# Side-chain replacements in a minibinder against ribosomal protein uS17

The target is small ribosomal subunit protein uS17 from Flavobacteriales: MSTRVLRKERIGIVSSNKMNKSVVISEVRKVKHPVYGKFVLKTKKYIAHDEKDECNEGDTVKIMETKPISKTKRWRIIEIIERAK

The starting binder has 93 residues: GEEEEIENLSPEELEISREAVIAAAKYLDDPPEGSEYYFYVYNPNDPDSAEDIEKQREYNAENGNERFEYNEDYYGYFVQVDDNLYIKILARQ

Structure prediction before any mutation:
Amino acid sequence: MSTRVLRKERIGIVSSNKMNKSVVISEVRKVKHPVYGKFVLKTKKYIAHDEKDECNEGDTVKIMETKPISKTKRWRIIEIIERAK
Amino acid sequence: GEEEEIENLSPEELEISREAVIAAAKYLDDPPEGSEYYFYVYNPNDPDSAEDIEKQREYNAENGNERFEYNEDYYGYFVQVDDNLYIKILARQ
Repeated sequence: MSTRVLRKERIGIVSSNKMNKSVVISEVRKVKHPVYGKFVLKTKKYIAHDEKDECNEGDTVKIMETKPISKTKRWRIIEIIERAK
Repeated sequence: GEEEEIENLSPEELEISREAVIAAAKYLDDPPEGSEYYFYVYNPNDPDSAEDIEKQREYNAENGNERFEYNEDYYGYFVQVDDNLYIKILARQ
């Protein structure tokens, strides 16, 4: 029997690895700025749980939507795709 | 469709993005989850960019305040990330 729970995944850059097993992930897109009329980089921030506290600033990571148990953290780290140099 | 046809980042833009988001995290005051902001990367080979960079550096040196008000909806920072990388951050009020 195949029962699927669809969980959203995002890829972004660790922009802050404060403490308490939480990391800030910045998803970057290229868009045309509404004011400048030029192509710029737009970022959206996510806060993800890093259970092993192993992410470093600059790492490219994949995050996945968690169970809707907590209002404060809806994302968790599931993969470190590329370490920062 | 929207603007999706222009969302691919070049390898250079990806590398700049890593430095920029880390630098921006130091300037933006703990924005709420889901917050969005923009950054514009200056091209140092563009004479207009070089002039604007110098004006912004003078402003920061004289005022001690890196934050500027862009309009009712946006405020910003001018940031030198390294010797050759300057960005302007615009964040929503």

The site lies mostly on the target's β-strands. The binder's first strand pairs with the target strand running from L41 to K45, while its first helix lies across target I13, S15, S26 and V28 and reaches target K30.

All structures and outcomes here are computed, and none is measured. Each variant is compared with the parent, the best design so far. Residues belong to the binder unless marked as the target's.

## N8Q

N8, in the N-terminal loop, only grazes target K30. The model suggests that N8Q leaves affinity where it was.

Glutamine makes the same marginal contact, so lengthening this amide apparently adds little. The parent keeps N8.

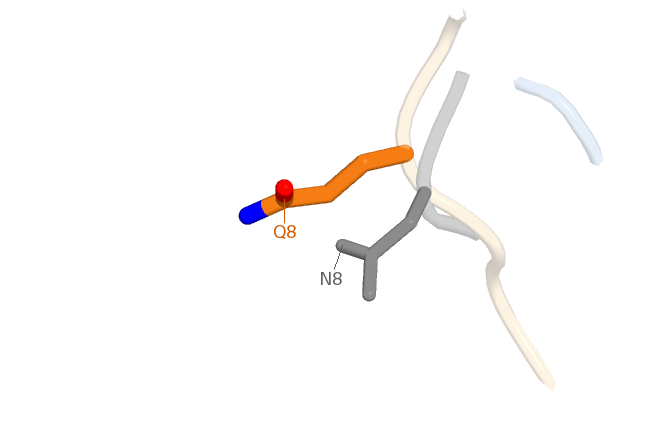
N8Q, with no target residue near enough to draw; close-ups show the old side chain in gray, the new in orange and target residues in blue. In every panel, a dashed line is a polar contact in that particular model; some don't hold up in repeat predictions, and the text doesn't count them.

## E5P+L14I

Neither E5 in the loop nor L14 in the first helix has a lasting target contact. With both replaced, binding is expected to increase relative to the parent.

P5 brushes target V28 and R29, while I14 stays out of steady contact. Nearby, E3 gains salt bridges to target R29 and K42 and rests against target V31, although E36 loses its own bridge to that lysine. Proline may restrict the loop to a shape that presents E3 well, but this pair cannot separate the two replacements. Both are carried forward.

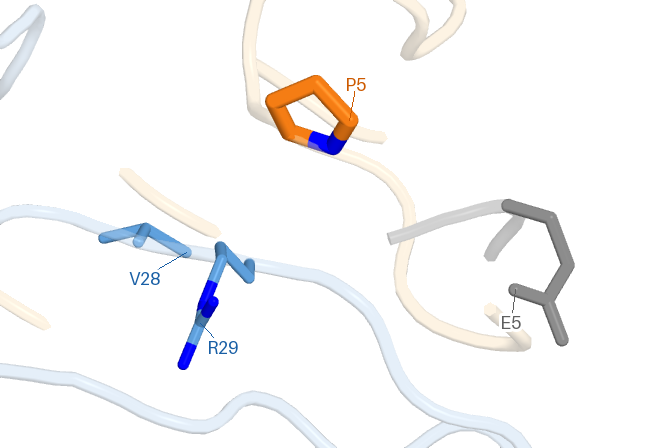
E5P beside target V28 and R29, with the old binder laid onto the new pose.

## E4H+D48L

E4 makes a backbone hydrogen bond with target K30, and D48, in the second helix, lightly touches target K38. In the prediction, E4H+D48L seems to hurt binding.

H4 keeps the backbone bond, but L48 has no steady contact and E3 loses its bridge to target K42. Removing two acids near a basic surface is a plausible cost, though neither can be singled out. The parent stands.

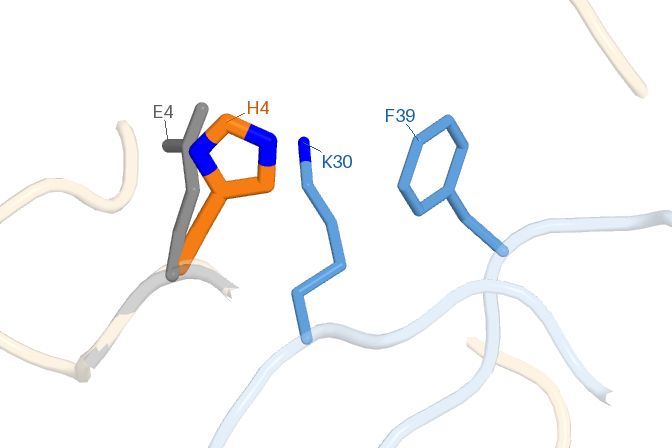
E4H with target K30 and F39.

## E13K

E13, in the first helix, lies against target K30 and F39 and forms a salt bridge with the lysine. The predicted change in binding for E13K is a decrease.

K13 finds no stable partner, the binder shifts on the target, and E3 loses its salt bridges. Charge reversal probably turns attraction to target K30 into repulsion. E13 stays.

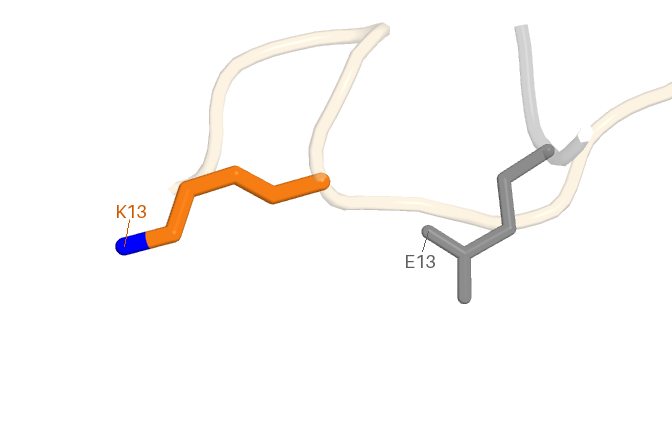
E13K, with the old binder laid onto the new pose and no target residue close enough to draw.

## E7T+E13Q

Loop residue E7 skims target I11, and E13 is the acid paired with target K30. With both made neutral, the binder's modelled hold is far looser.

T7 still skims target I11, whereas Q13 loses the glutamate's contacts. Together with E13K, this points to a need for negative charge at position 13. The contacts do not explain why this pair fares worse than charge reversal, and E7T may contribute. Neither is kept.

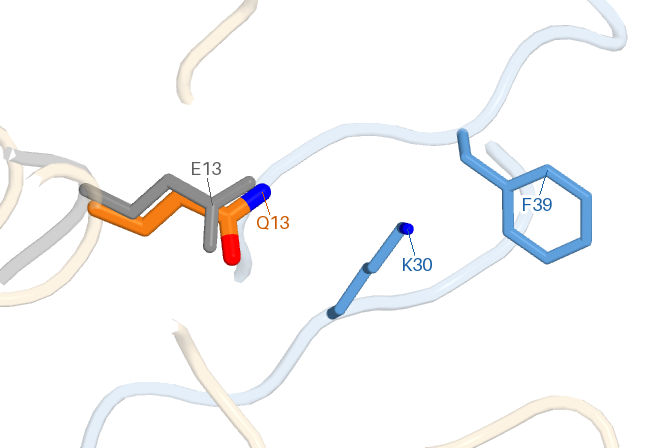
E13Q with target K30 and F39.

## L9Y

L9 sits just before the first helix, against target K30. The model suggests that L9Y leaves affinity much lower than before.

The binder can no longer be placed reliably, so there are no new contacts to interpret. A rigid tyrosine ring may simply not fit where leucine does. L9 stays.

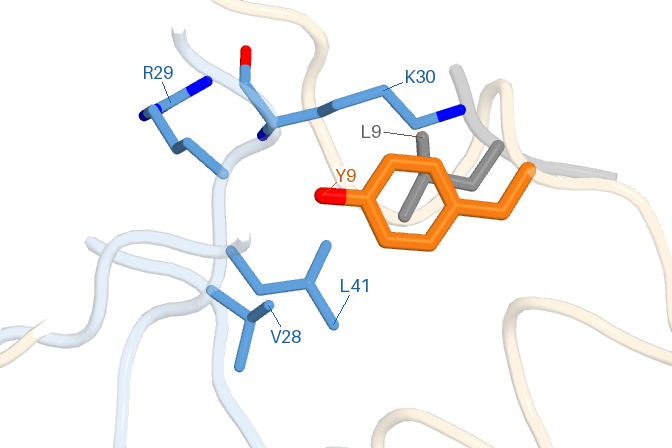
L9Y with target V28, R29, K30 and L41.

## A20W

A20, in the first helix, just reaches target L41. Once it becomes tryptophan, binding is expected to fall far below the parent's.

The model finds no dependable arrangement of the complex. A light contact need not mean spare room: alanine probably fits a narrow gap that an indole ring would force open. The replacement is dropped.

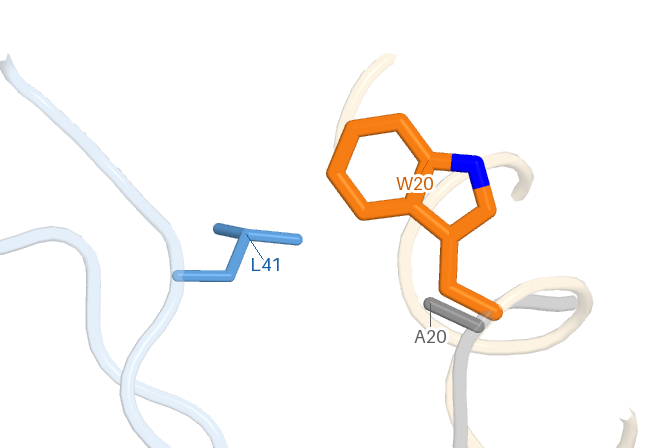
A20W with target L41.

## Y40Q+V41F

In the first strand, Y40 lies against target Y36 and V40. V41 touches target F39 and L41 and shares a backbone hydrogen bond with the former. As modelled, Y40Q+V41F seems to weaken binding.

Q40 keeps the tyrosine's partners, but F41 retains only target L41 and loses the backbone bond. Giving up a β-branched valine may fray the strand pairing, though the lost tyrosine ring could also matter. The parent is unchanged.

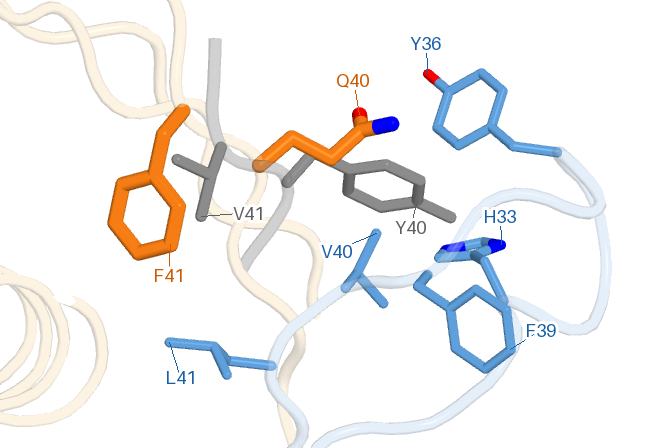
Y40Q+V41F with target H33, Y36, F39, V40 and L41.

## P5Q

P5 has only glancing contact with target V28 and R29. For P5Q, the computed result is a decrease in binding.

Q5 now lies against target K32 and bonds to its backbone, while E4 takes over E3's contacts with target R29, V31 and K42. The loop appears to rearrange, which suggests that proline holds it in a more favorable position. P5 stays.

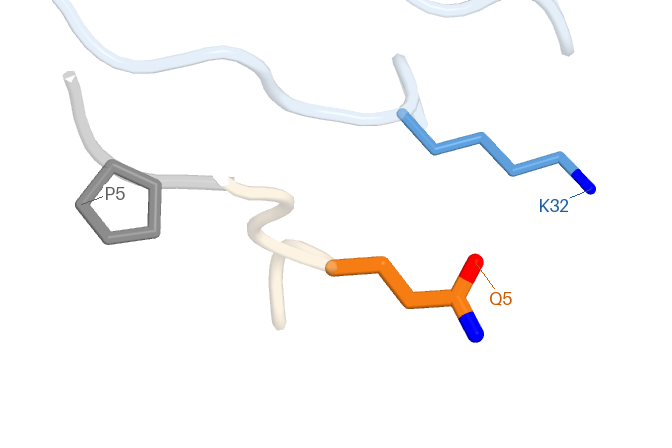
P5Q beside target K32, with the old binder laid onto the new pose.

## F39I

The binder's F39, in the first strand, pairs its backbone with target L41 and touches target L41 and T43. With isoleucine here, the hold on the target is predicted to be tighter.

I39 preserves these contacts, and S17 in the helix now reaches target L41. Isoleucine favors strand geometry, and its smaller size may let the helix settle closer. F39I joins the parent.

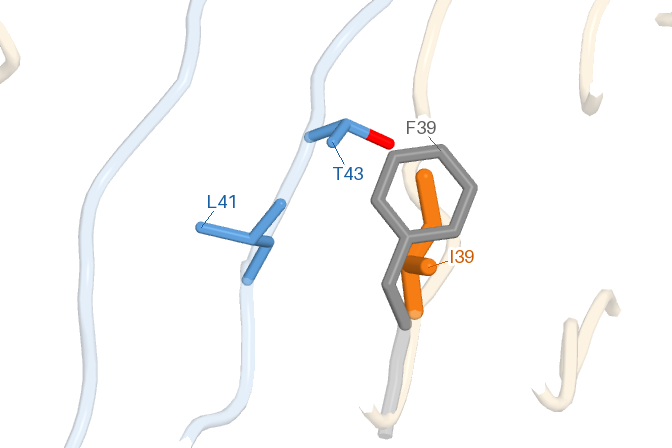
F39I with target L41 and T43.

## V21L

V21 projects from the first helix onto target I13, S15 and S26. The model suggests that V21L lowers affinity.

Leucine keeps target I13 and S26, loses target S15 and extends to target V28 and T43. Touching more residues does not ensure a better fit, and the longer side chain probably sits awkwardly on this patch. V21 stays.

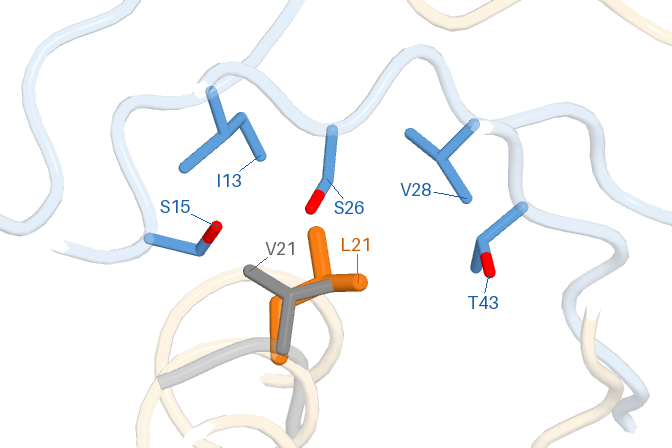
V21L with target I13, S15, S26, V28 and T43.

## V21F+E36D

V21 covers the same patch, and E36 in the first strand rests against target K44. With V21F+E36D, binding is expected to drop sharply.

No trustworthy pose emerges. Crowding by phenylalanine would agree with the leucine result, but the shorter acid at position 36 may share the blame. Both are discarded.

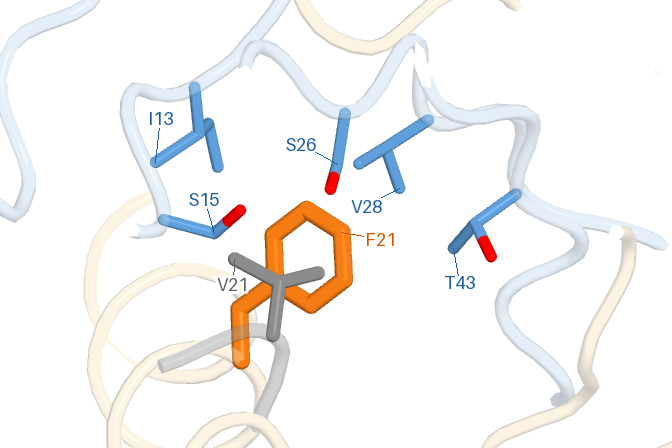
V21F with target I13, S15, S26, V28 and T43.

## E3D

E3 touches target R29 and V31 and forms salt bridges with target R29 and K42. E3D seems not to matter for predicted binding.

The shorter aspartate still touches target R29 but makes neither bridge. Those bridges therefore look dispensable, and their loss is unlikely to explain the earlier setbacks alone. The parent keeps E3.

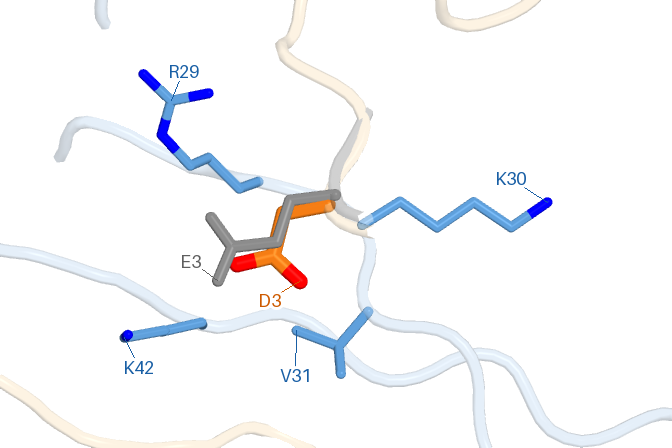
E3D with target R29, K30, V31 and K42.

## E36P

E36 lies within the paired strand, against target K44. The computed effect of E36P is reduced binding.

P36 touches target K42 and K44, but I6, I16 and V21 lose contact with target I11, F39 and S15, respectively. Proline lacks an amide hydrogen and restricts the backbone, so it may distort the strand and unsettle the binder more widely. E36 stays.

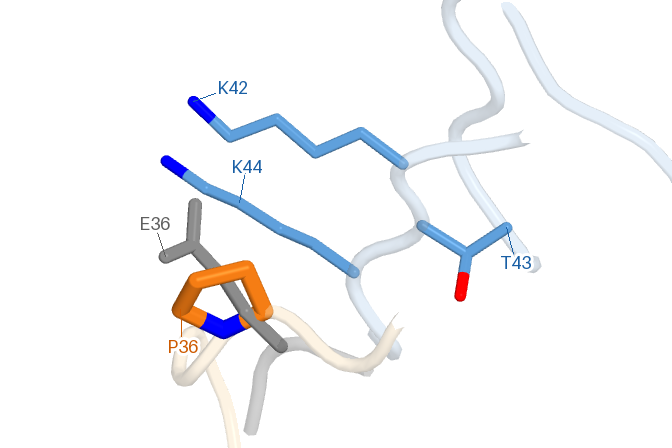
E36P with target K42, T43 and K44.

## I39M

I39 contacts target L41 and T43, with a backbone bond to the leucine. With methionine, the modelled hold is neither tighter nor looser.

M39 keeps both interactions with target L41 but leaves target T43, and S17 loses its contact with target L41. That helix contact thus seems unnecessary for the earlier gain; an aliphatic side chain may simply fit better than a ring. I39 is retained.

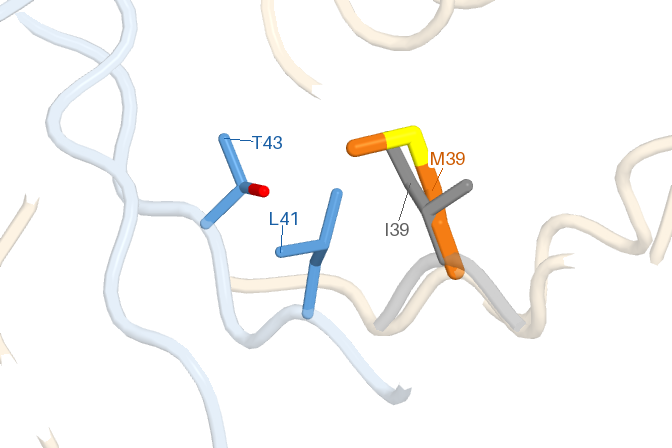
I39M with target L41 and T43.

## P31L

P31, in the loop leading into the first strand, hydrogen-bonds through its backbone to target K45. The model suggests that P31L leaves affinity higher than before.

L31 keeps that bond and lies against the lysine, which also gains hydrogen bonds from the backbones of L28 and D29. Removing proline may let the loop wrap around target K45. This apparently outweighs the loss of D30's salt bridge to it, and of hydrogen bonds from R18 to target T60 and Y37 to target T43. P31L is carried forward.

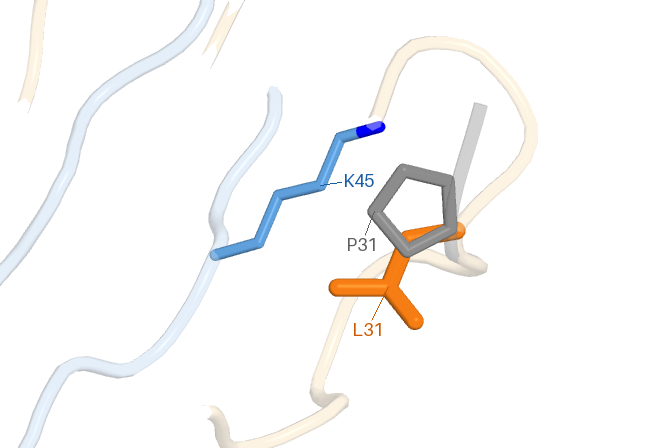
P31L with target K45.

## I14L

I14 has no steady target contact, and I14L restores the starting residue. Binding is expected to stay level with the parent.

L14 only grazes target I13 and E82. This indifference suggests that E5P supplied the gain in E5P+L14I, although the parent has changed since then. I14 stays.

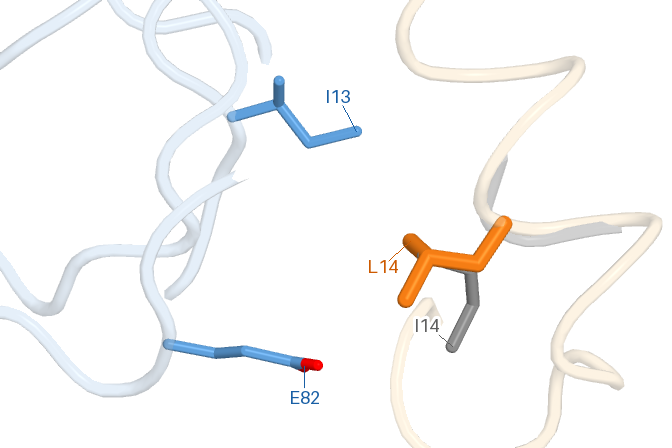
I14L with target I13 and E82.

## The resulting design

The best design carries E5P+L14I+F39I+P31L and is predicted to bind far better than the start, with a confidently modelled interface.

Its sequence is: GEEEPIENLSPEEIEISREAVIAAAKYLDDLPEGSEYYIYVYNPNDPDSAEDIEKQREYNAENGNERFEYNEDYYGYFVQVDDNLYIKILARQ

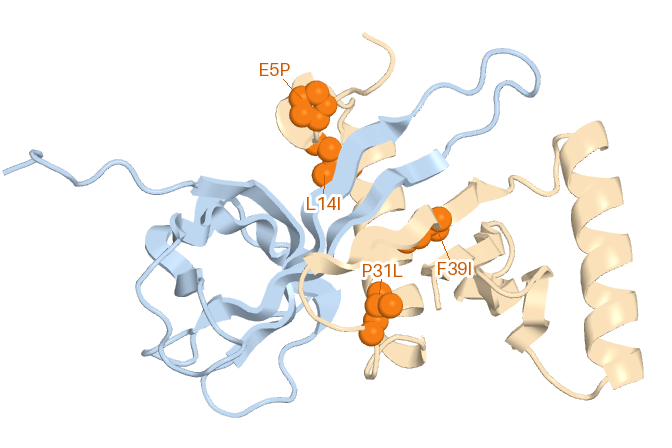
The whole final complex, with the target in pale blue, the binder in pale orange and side chains that differ from the start as orange spheres.

## What this target wants from a binder

The predictions favor backbone pairing along two target segments: binder residues 34 to 41 against target F39 to K45, and the N-terminal loop against target K30 and K32. They prefer proline at position 5, isoleucine or methionine over phenylalanine at 39, and leucine over proline at 31, beside target K45.

In and near the first helix, they favor leucine at 9, an acid at 13 facing target K30, and compact side chains at 20 and 21, as with alanine and valine. Conservative replacements at 3, 8 and 14 make little computed difference.

The predictions argue against added bulk at 9, 20 or 21, loss of the negative charge at 13, and proline at 36 in the paired strand. They also disfavor E4H+D48L and Y40Q+V41F, though each is assessed only as a pair.